Mutating a minibinder against an actinomycete deaminase-reductase domain protein

The target is an Actinomycetes protein containing a bacterial bifunctional deaminase-reductase C-terminal domain. Its binding site is made up mostly of helices and loops.

Target sequence, possibly a single domain: MRSLVYYVAVSLDGRIAGPEGQYDFYPVDEEYSRQMNEEWGDGLPTGLHEALGITPPRTKWDTVVMGTTTYRIGSDVGVTDPYAHLRTIVYSRSLDPADFPAVEVVAEDPVEHMRALKQEEGGDIWLCGGGTLAAALAPEVDRLALKIYPVTAGDGVPLFAGGFAPQQWKLVSHRAFDIGVILAQYERA

Starting 63-residue minibinder: GLTIKEALKKLIKEELFDKNGKLDRGRLKAYMQLAGVYIPAFEFEELTDNPTLEEVYKFIDEN

At the start, binder helix 1 lies against target Glu30, Ser33, Leu48 and Leu52, while helix 2 meets target Tyr23, Pro45, Ile73, Val79 and Pro82. All structures and binding effects here are computed, not measured. Each candidate mutates the parent sequence, the best binder so far.

The first candidate is Arg27Ala, at a helix 2 arginine resting on target Val79. Predicted affinity is essentially unchanged, and the parent sequence stays. Alanine only grazes target Val77 and Val79, suggesting that the long side chain adds little in this pose.

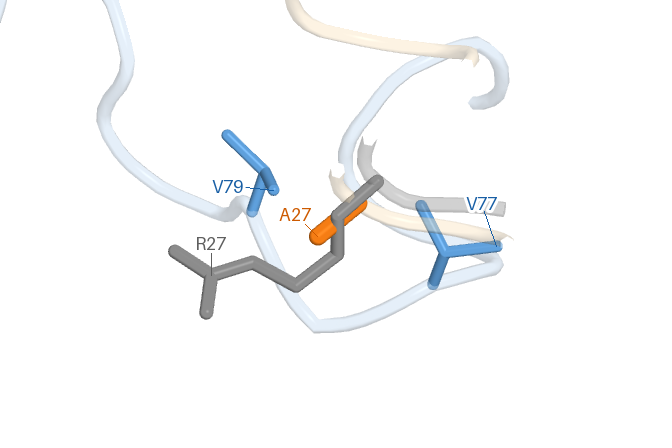
Arg27Ala near target Val77 and Val79, with the old side chain gray, the new one orange and target residues blue. Here and below, any dashes link polar atoms that lie close in one sampled model; the text goes by what most predictions agree on, which may be fewer bonds.

Ala30Ile + Ile39Tyr + Ala41Lys comes next. Binder Ala30 brushes target Ile73, Gly74 and Val77, while target Asp24 lies near binder Ile39 and hydrogen-bonds to the binder's Ala41 backbone. The set is expected to reduce affinity and is dropped. No reliable pose emerges, so crowding by the larger side chains is only a guess.

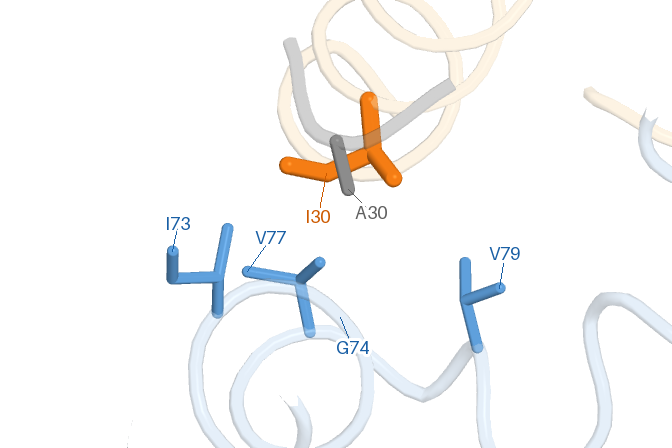
Ala30Ile with target Ile73, Gly74, Val77 and Val79.

In Ile4Gln + Leu34Met, the helix 1 isoleucine touches target Ser33 and Leu52 and hydrogen-bonds through its backbone to Glu30. The helix 2 leucine sits against target Pro45, Ile73 and Pro82. The pair is expected to enhance affinity and becomes the parent sequence. Binder Gln4 hydrogen-bonds to the target's Ala51 backbone and touches Leu52 and Gly53, while the methionine keeps both prolines. The pose shifts, trading contacts at the binder's N-terminus for helix 1 packing along target Gly47, Glu50 and Ala51. This reseating may explain the gain, though neither mutation can be credited alone.

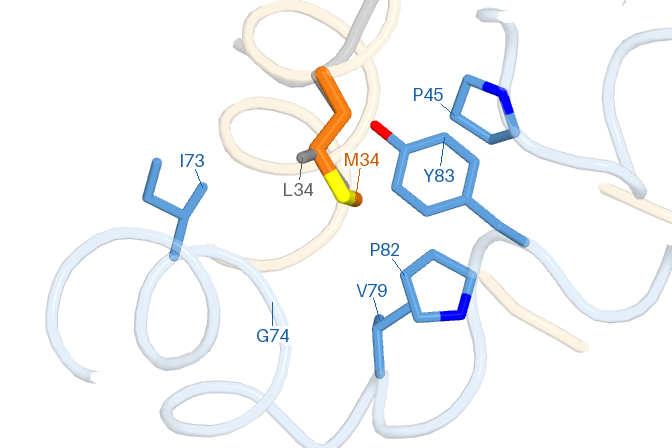
Leu34Met among target Pro45, Ile73 and Pro82.

Gln4Thr + Met32Glu + Pro40Arg replaces that glutamine, a helix 2 methionine on target Tyr23 and a helix 3 proline on target Glu30. Reduced affinity is expected, so the parent sequence stands. The glutamate hydrogen-bonds to target Tyr23 and the arginine to the Asp24 backbone, but the threonine lies on target Glu30. Losing the bond to target Ala51 may outweigh the new ones.

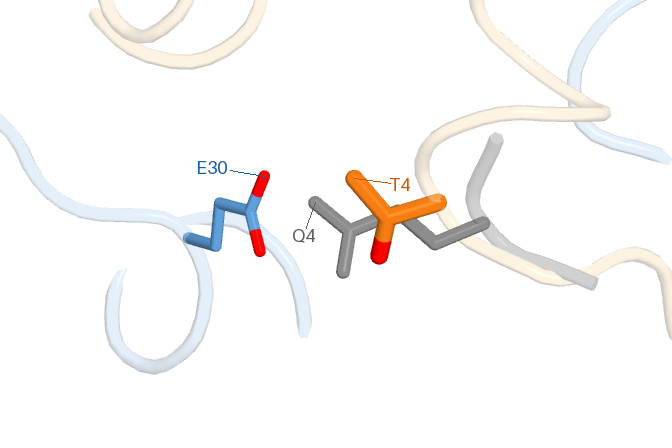
Gln4Thr near target Glu30, with the old binder laid onto the new pose.

Arg27Met changes an arginine that now hydrogen-bonds to the target's Val77 backbone and lies along Val77, Gly78 and Val79. It is expected to reduce affinity sharply and is discarded. The binder cannot be placed with confidence. Methionine's side chain cannot donate that hydrogen bond, on which this particular parent may depend.

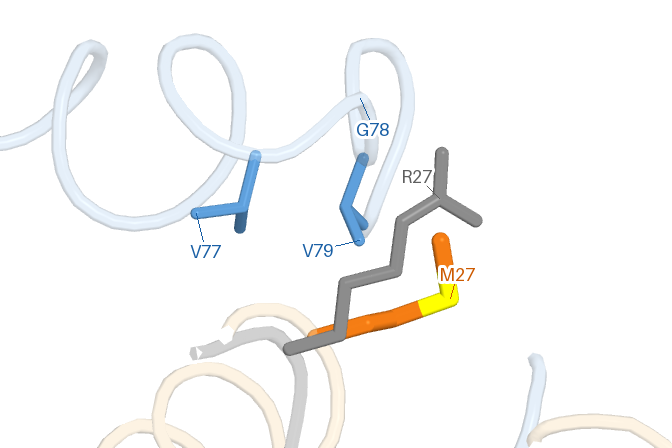
Arg27Met beside target Val77, Gly78 and Val79.

Leu2Asn alters a loop residue near the N-terminus that touches target Glu50. Predicted affinity holds level, and the mutation is not kept. Asparagine finds no lasting partner, so the leucine's contact is probably dispensable.

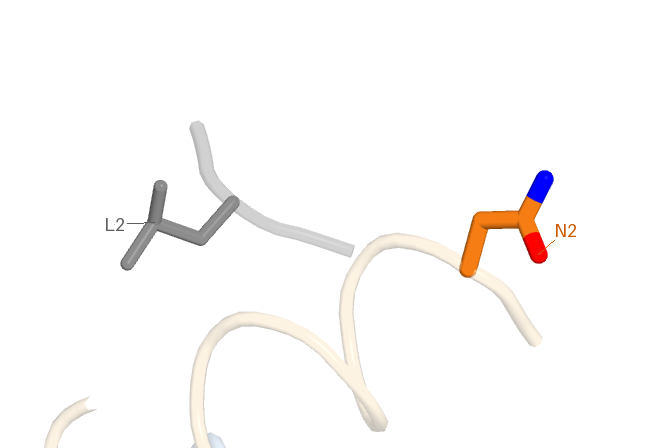
Leu2Asn, with the old binder laid onto the new pose and no target residue close enough to draw.

With Leu11Thr + Ile39Leu, the residues replaced are a helix 1 leucine on target Gly47 and a loop isoleucine on target Leu48. The pair is expected to reduce affinity greatly and is set aside. There is no dependable pose to inspect. Small, polar threonine may cover the glycine poorly, but the two effects are not separated.

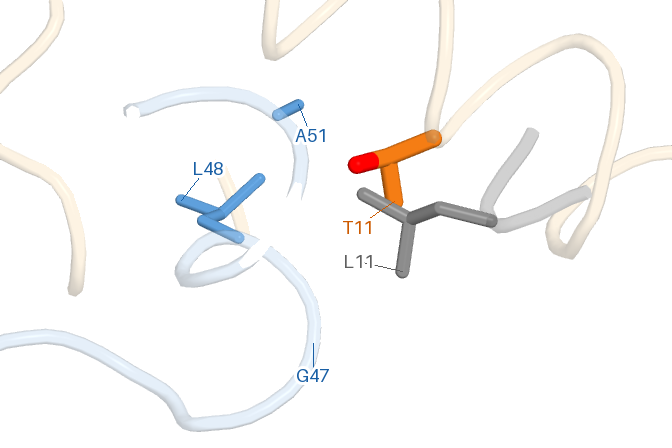
Leu11Thr with target Gly47, Leu48 and Ala51.

Leu8Val + Gln33Val shortens a helix 1 leucine on target Ala51 and a helix 2 glutamine that touches target Tyr23 and Ile73 and hydrogen-bonds to the Gly21 backbone. Little change in affinity is expected, and the parent sequence remains. The valines keep target Ala51 and Tyr23, respectively, which apparently suffices despite the lost hydrogen bond and some lost packing elsewhere.

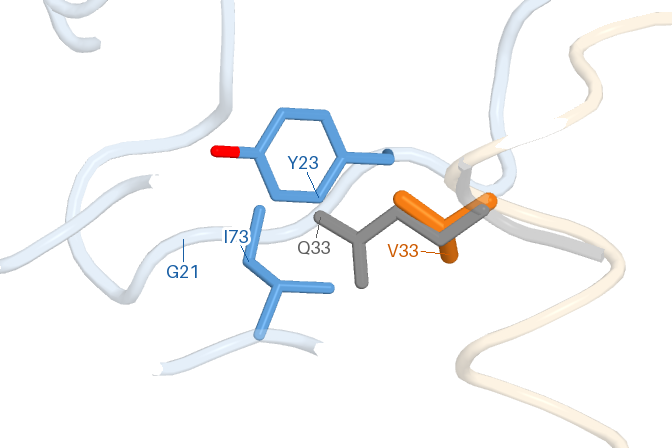
Gln33Val near target Gly21, Tyr23 and Ile73.

Leu11Asn changes only the leucine over target Gly47. Affinity is expected to be much reduced, and the candidate is rejected. No convincing pose is found. Glycine leaves the target's helix surface open to close packing, and a short polar amide probably covers it poorly.

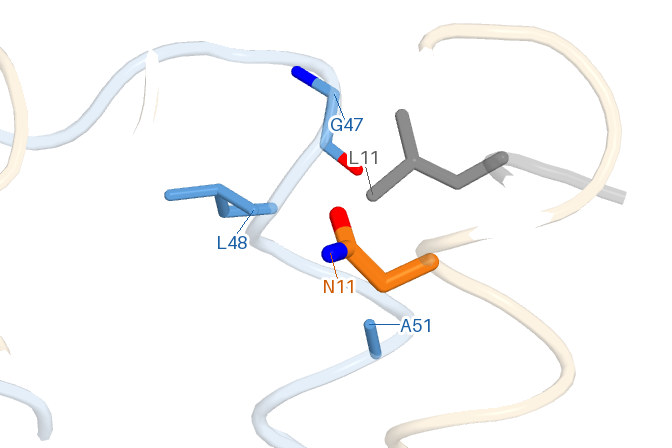
Leu11Asn with target Gly47, Leu48 and Ala51.

Met34Phe + Ile39Tyr puts aromatic rings in place of the methionine on target Pro45 and Pro82 and the isoleucine on target Leu48. This is expected to reduce affinity and is not adopted. Phenylalanine adds target Ile73 and Gly74, but tyrosine has no stable partner, and binder helix 1 moves back toward target Glu30 and Ser33. The added bulk may force a less favorable seating.

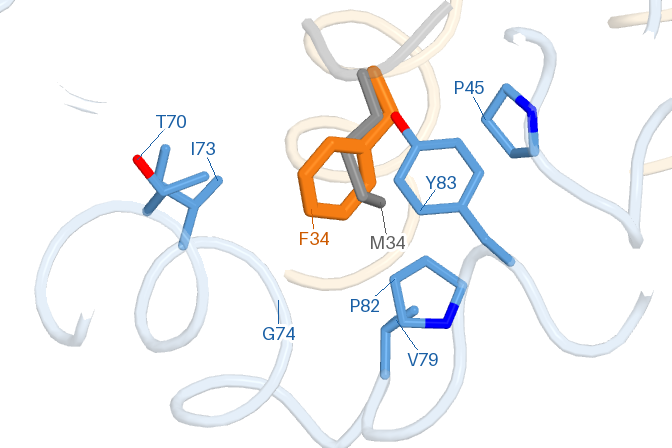
Met34Phe among target Pro45, Ile73, Gly74 and Pro82.

Leu11Phe again replaces the leucine on target Gly47. It is expected to enhance affinity and joins the parent sequence. The ring spans target Gly47, Leu48 and Ala51, although binder Tyr31 loses target Leu48. A broad nonpolar face likely suits the shallow patch left by glycine and alanine.

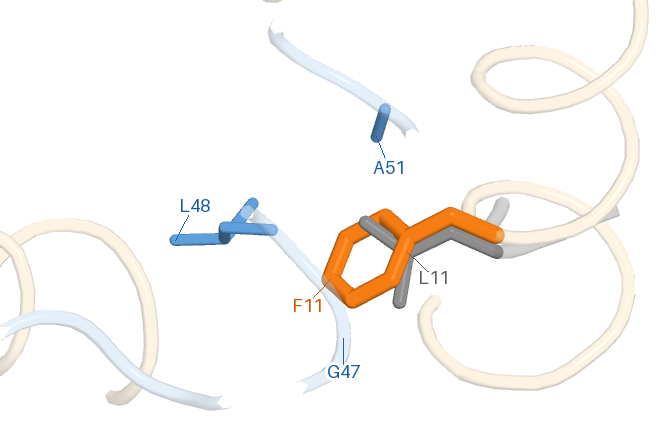
Leu11Phe with target Gly47, Leu48 and Ala51.

Met32Glu + Val37Ile + Glu45Met changes a methionine now just skimming target Tyr23, a loop valine on target Ser33 and a helix 3 glutamate without a steady contact. The combination is expected to enhance affinity greatly, and all three are carried forward. Binder Ile37 reaches target Leu44 and Leu52 as well as Ser33, binder Glu32 rests on target Tyr23, and binder Met45 still has no regular partner. Better filling between the leucines is a plausible reason, but no mutation is isolated.

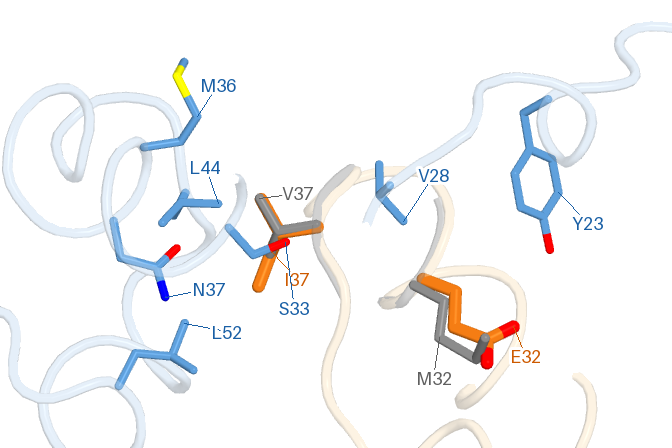
Val37Ile and Met32Glu with target Tyr23, Ser33, Leu44 and Leu52.

Tyr38Leu swaps a loop residue that lies along target Val28, Asp29 and Glu30 and hydrogen-bonds through its backbone to Ser33. Predicted affinity is similar, so tyrosine stays. Leucine preserves all these contacts, suggesting that the ring is not required.

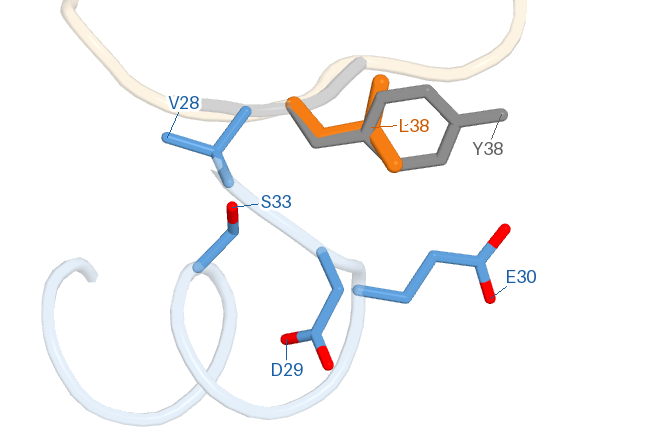
Tyr38Leu along target Val28, Asp29, Glu30 and Ser33.

Ala35Ser + Ile37Thr + Ile39Val alters a helix 2 alanine grazing target Leu44, Pro45 and Leu48, the newly added isoleucine, and another on target Leu48 and Leu52. Affinity is expected to stay about level, and none is kept. Serine and valine make only light contact, while threonine hydrogen-bonds to target Ser33 and Asn37, perhaps compensating for lost nonpolar packing.

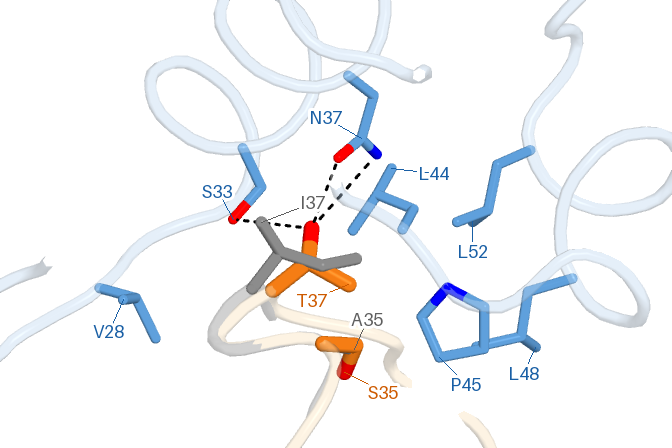
Ile37Thr and Ala35Ser with target Ser33, Asn37, Leu44, Pro45 and Leu48.

Arg27Val + Ile37Asn replaces the arginine bonded to the backbone of target Val77 and Gly78, and the isoleucine on target Ser33, Leu44 and Leu52. The predicted effect is neutral, leaving the parent sequence in place. Valine touches target Val77, and asparagine hydrogen-bonds to target Asn37. The arginine's bonds thus seem replaceable in this combination.

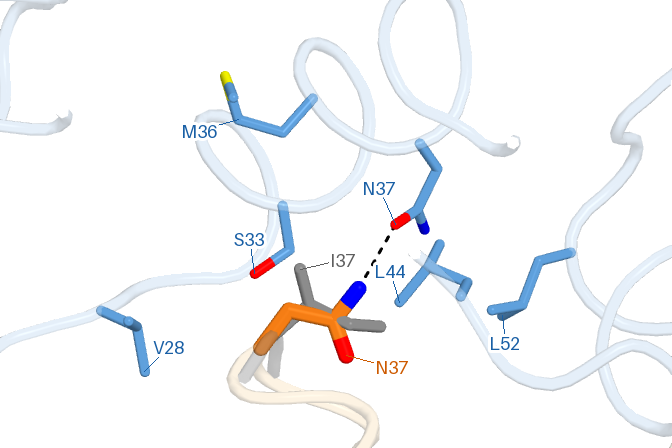
Ile37Asn among target Ser33, Asn37, Leu44 and Leu52.

Ala35Thr enlarges the alanine near target Leu44, Pro45 and Leu48. No clear change in affinity is expected, and alanine is retained. Threonine settles against target Leu44 and Pro45, while target Leu48 exchanges binder Ile39 for binder Phe42, so packing may simply be redistributed.

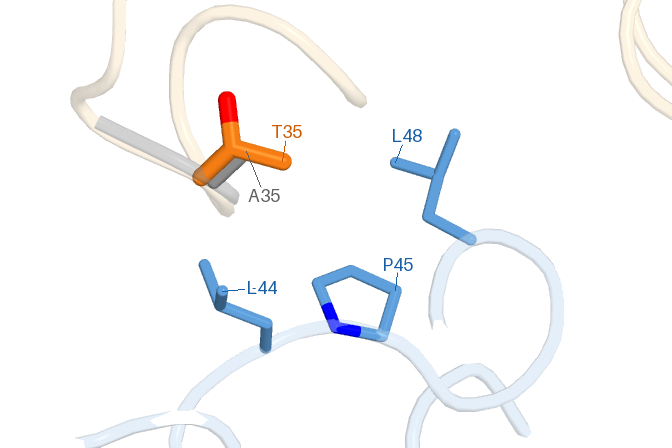
Ala35Thr beside target Leu44, Pro45 and Leu48.

Gln33Glu puts a charge on the residue touching target Tyr23 and Ile73. Predicted affinity hardly moves, and glutamine stays. Glutamate keeps both contacts, so the position appears to tolerate a negative charge.

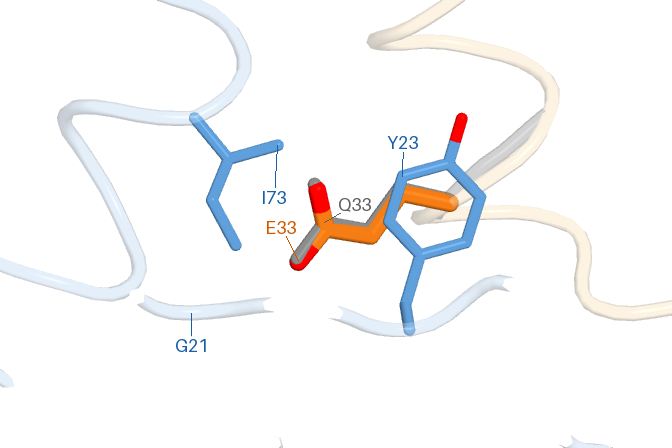
Gln33Glu near target Gly21, Tyr23 and Ile73.

Phe11Thr + Arg27Phe exchanges the ring on target Gly47 and Leu48 and the arginine bonded to target Val77 and Gly78. The pair is expected to reduce affinity steeply and is dropped. Threonine reaches only target Ala51, which binder Gln4 and Ala7 lose, and the new phenylalanine lies on target Gly78 and Val79 without hydrogen bonds. A salt bridge forms between binder Lys10 and target Glu50 but apparently cannot compensate. The loss fits the other polar substitutions at binder position 11, though both mutations may contribute.

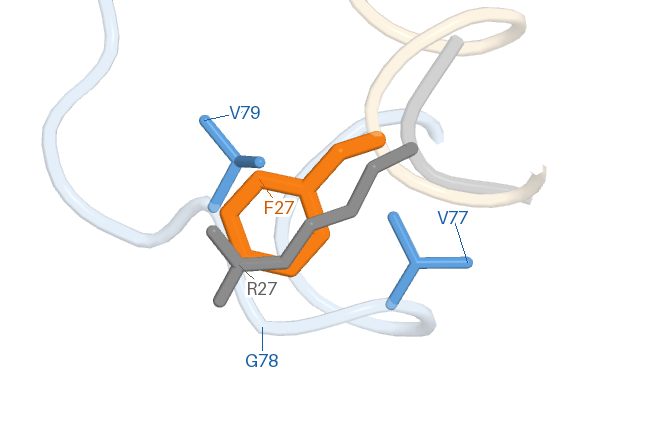
Arg27Phe beside target Val77, Gly78 and Val79.

The best design is Ile4Gln + Leu11Phe + Met32Glu + Leu34Met + Val37Ile + Glu45Met. Its interface is confidently modelled, and its mutations together are expected to enhance affinity greatly over the start.

Final sequence: GLTQKEALKKFIKEELFDKNGKLDRGRLKAYEQMAGIYIPAFEFMELTDNPTLEEVYKFIDEN

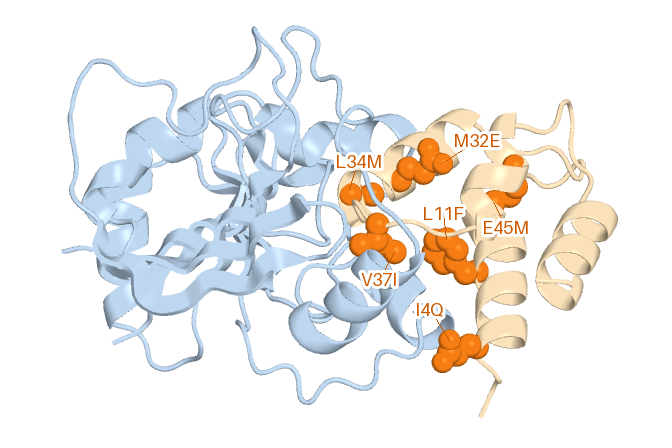
The final complex, with the target pale blue, the binder pale orange and side chains that differ from the start as orange spheres.

The predictions favor a binder whose helix 1 lies along the target from Gly47 to Gly53. The clearest preference is a large nonpolar side chain at binder position 11, with phenylalanine the best tried. Binder Gln4 near target Ala51 and flexible binder Met34 on target Pro82 are favored as a pair. Binder Ile37, between target Leu44 and Leu52, is favored together with binder Glu32 and Met45, although polar residues at 37 that bond to target Asn37 fare similarly in the combinations tried.

Arginine is a sound choice at binder position 27 for the backbone of target Val77 and Gly78, but its predicted value depends on context. Binder positions 2, 8, 33, 35 and 38 tolerate the substitutions tried. The predictions argue against small polar residues at binder position 11, methionine at 27 and the bulky combinations that include tyrosine at 39.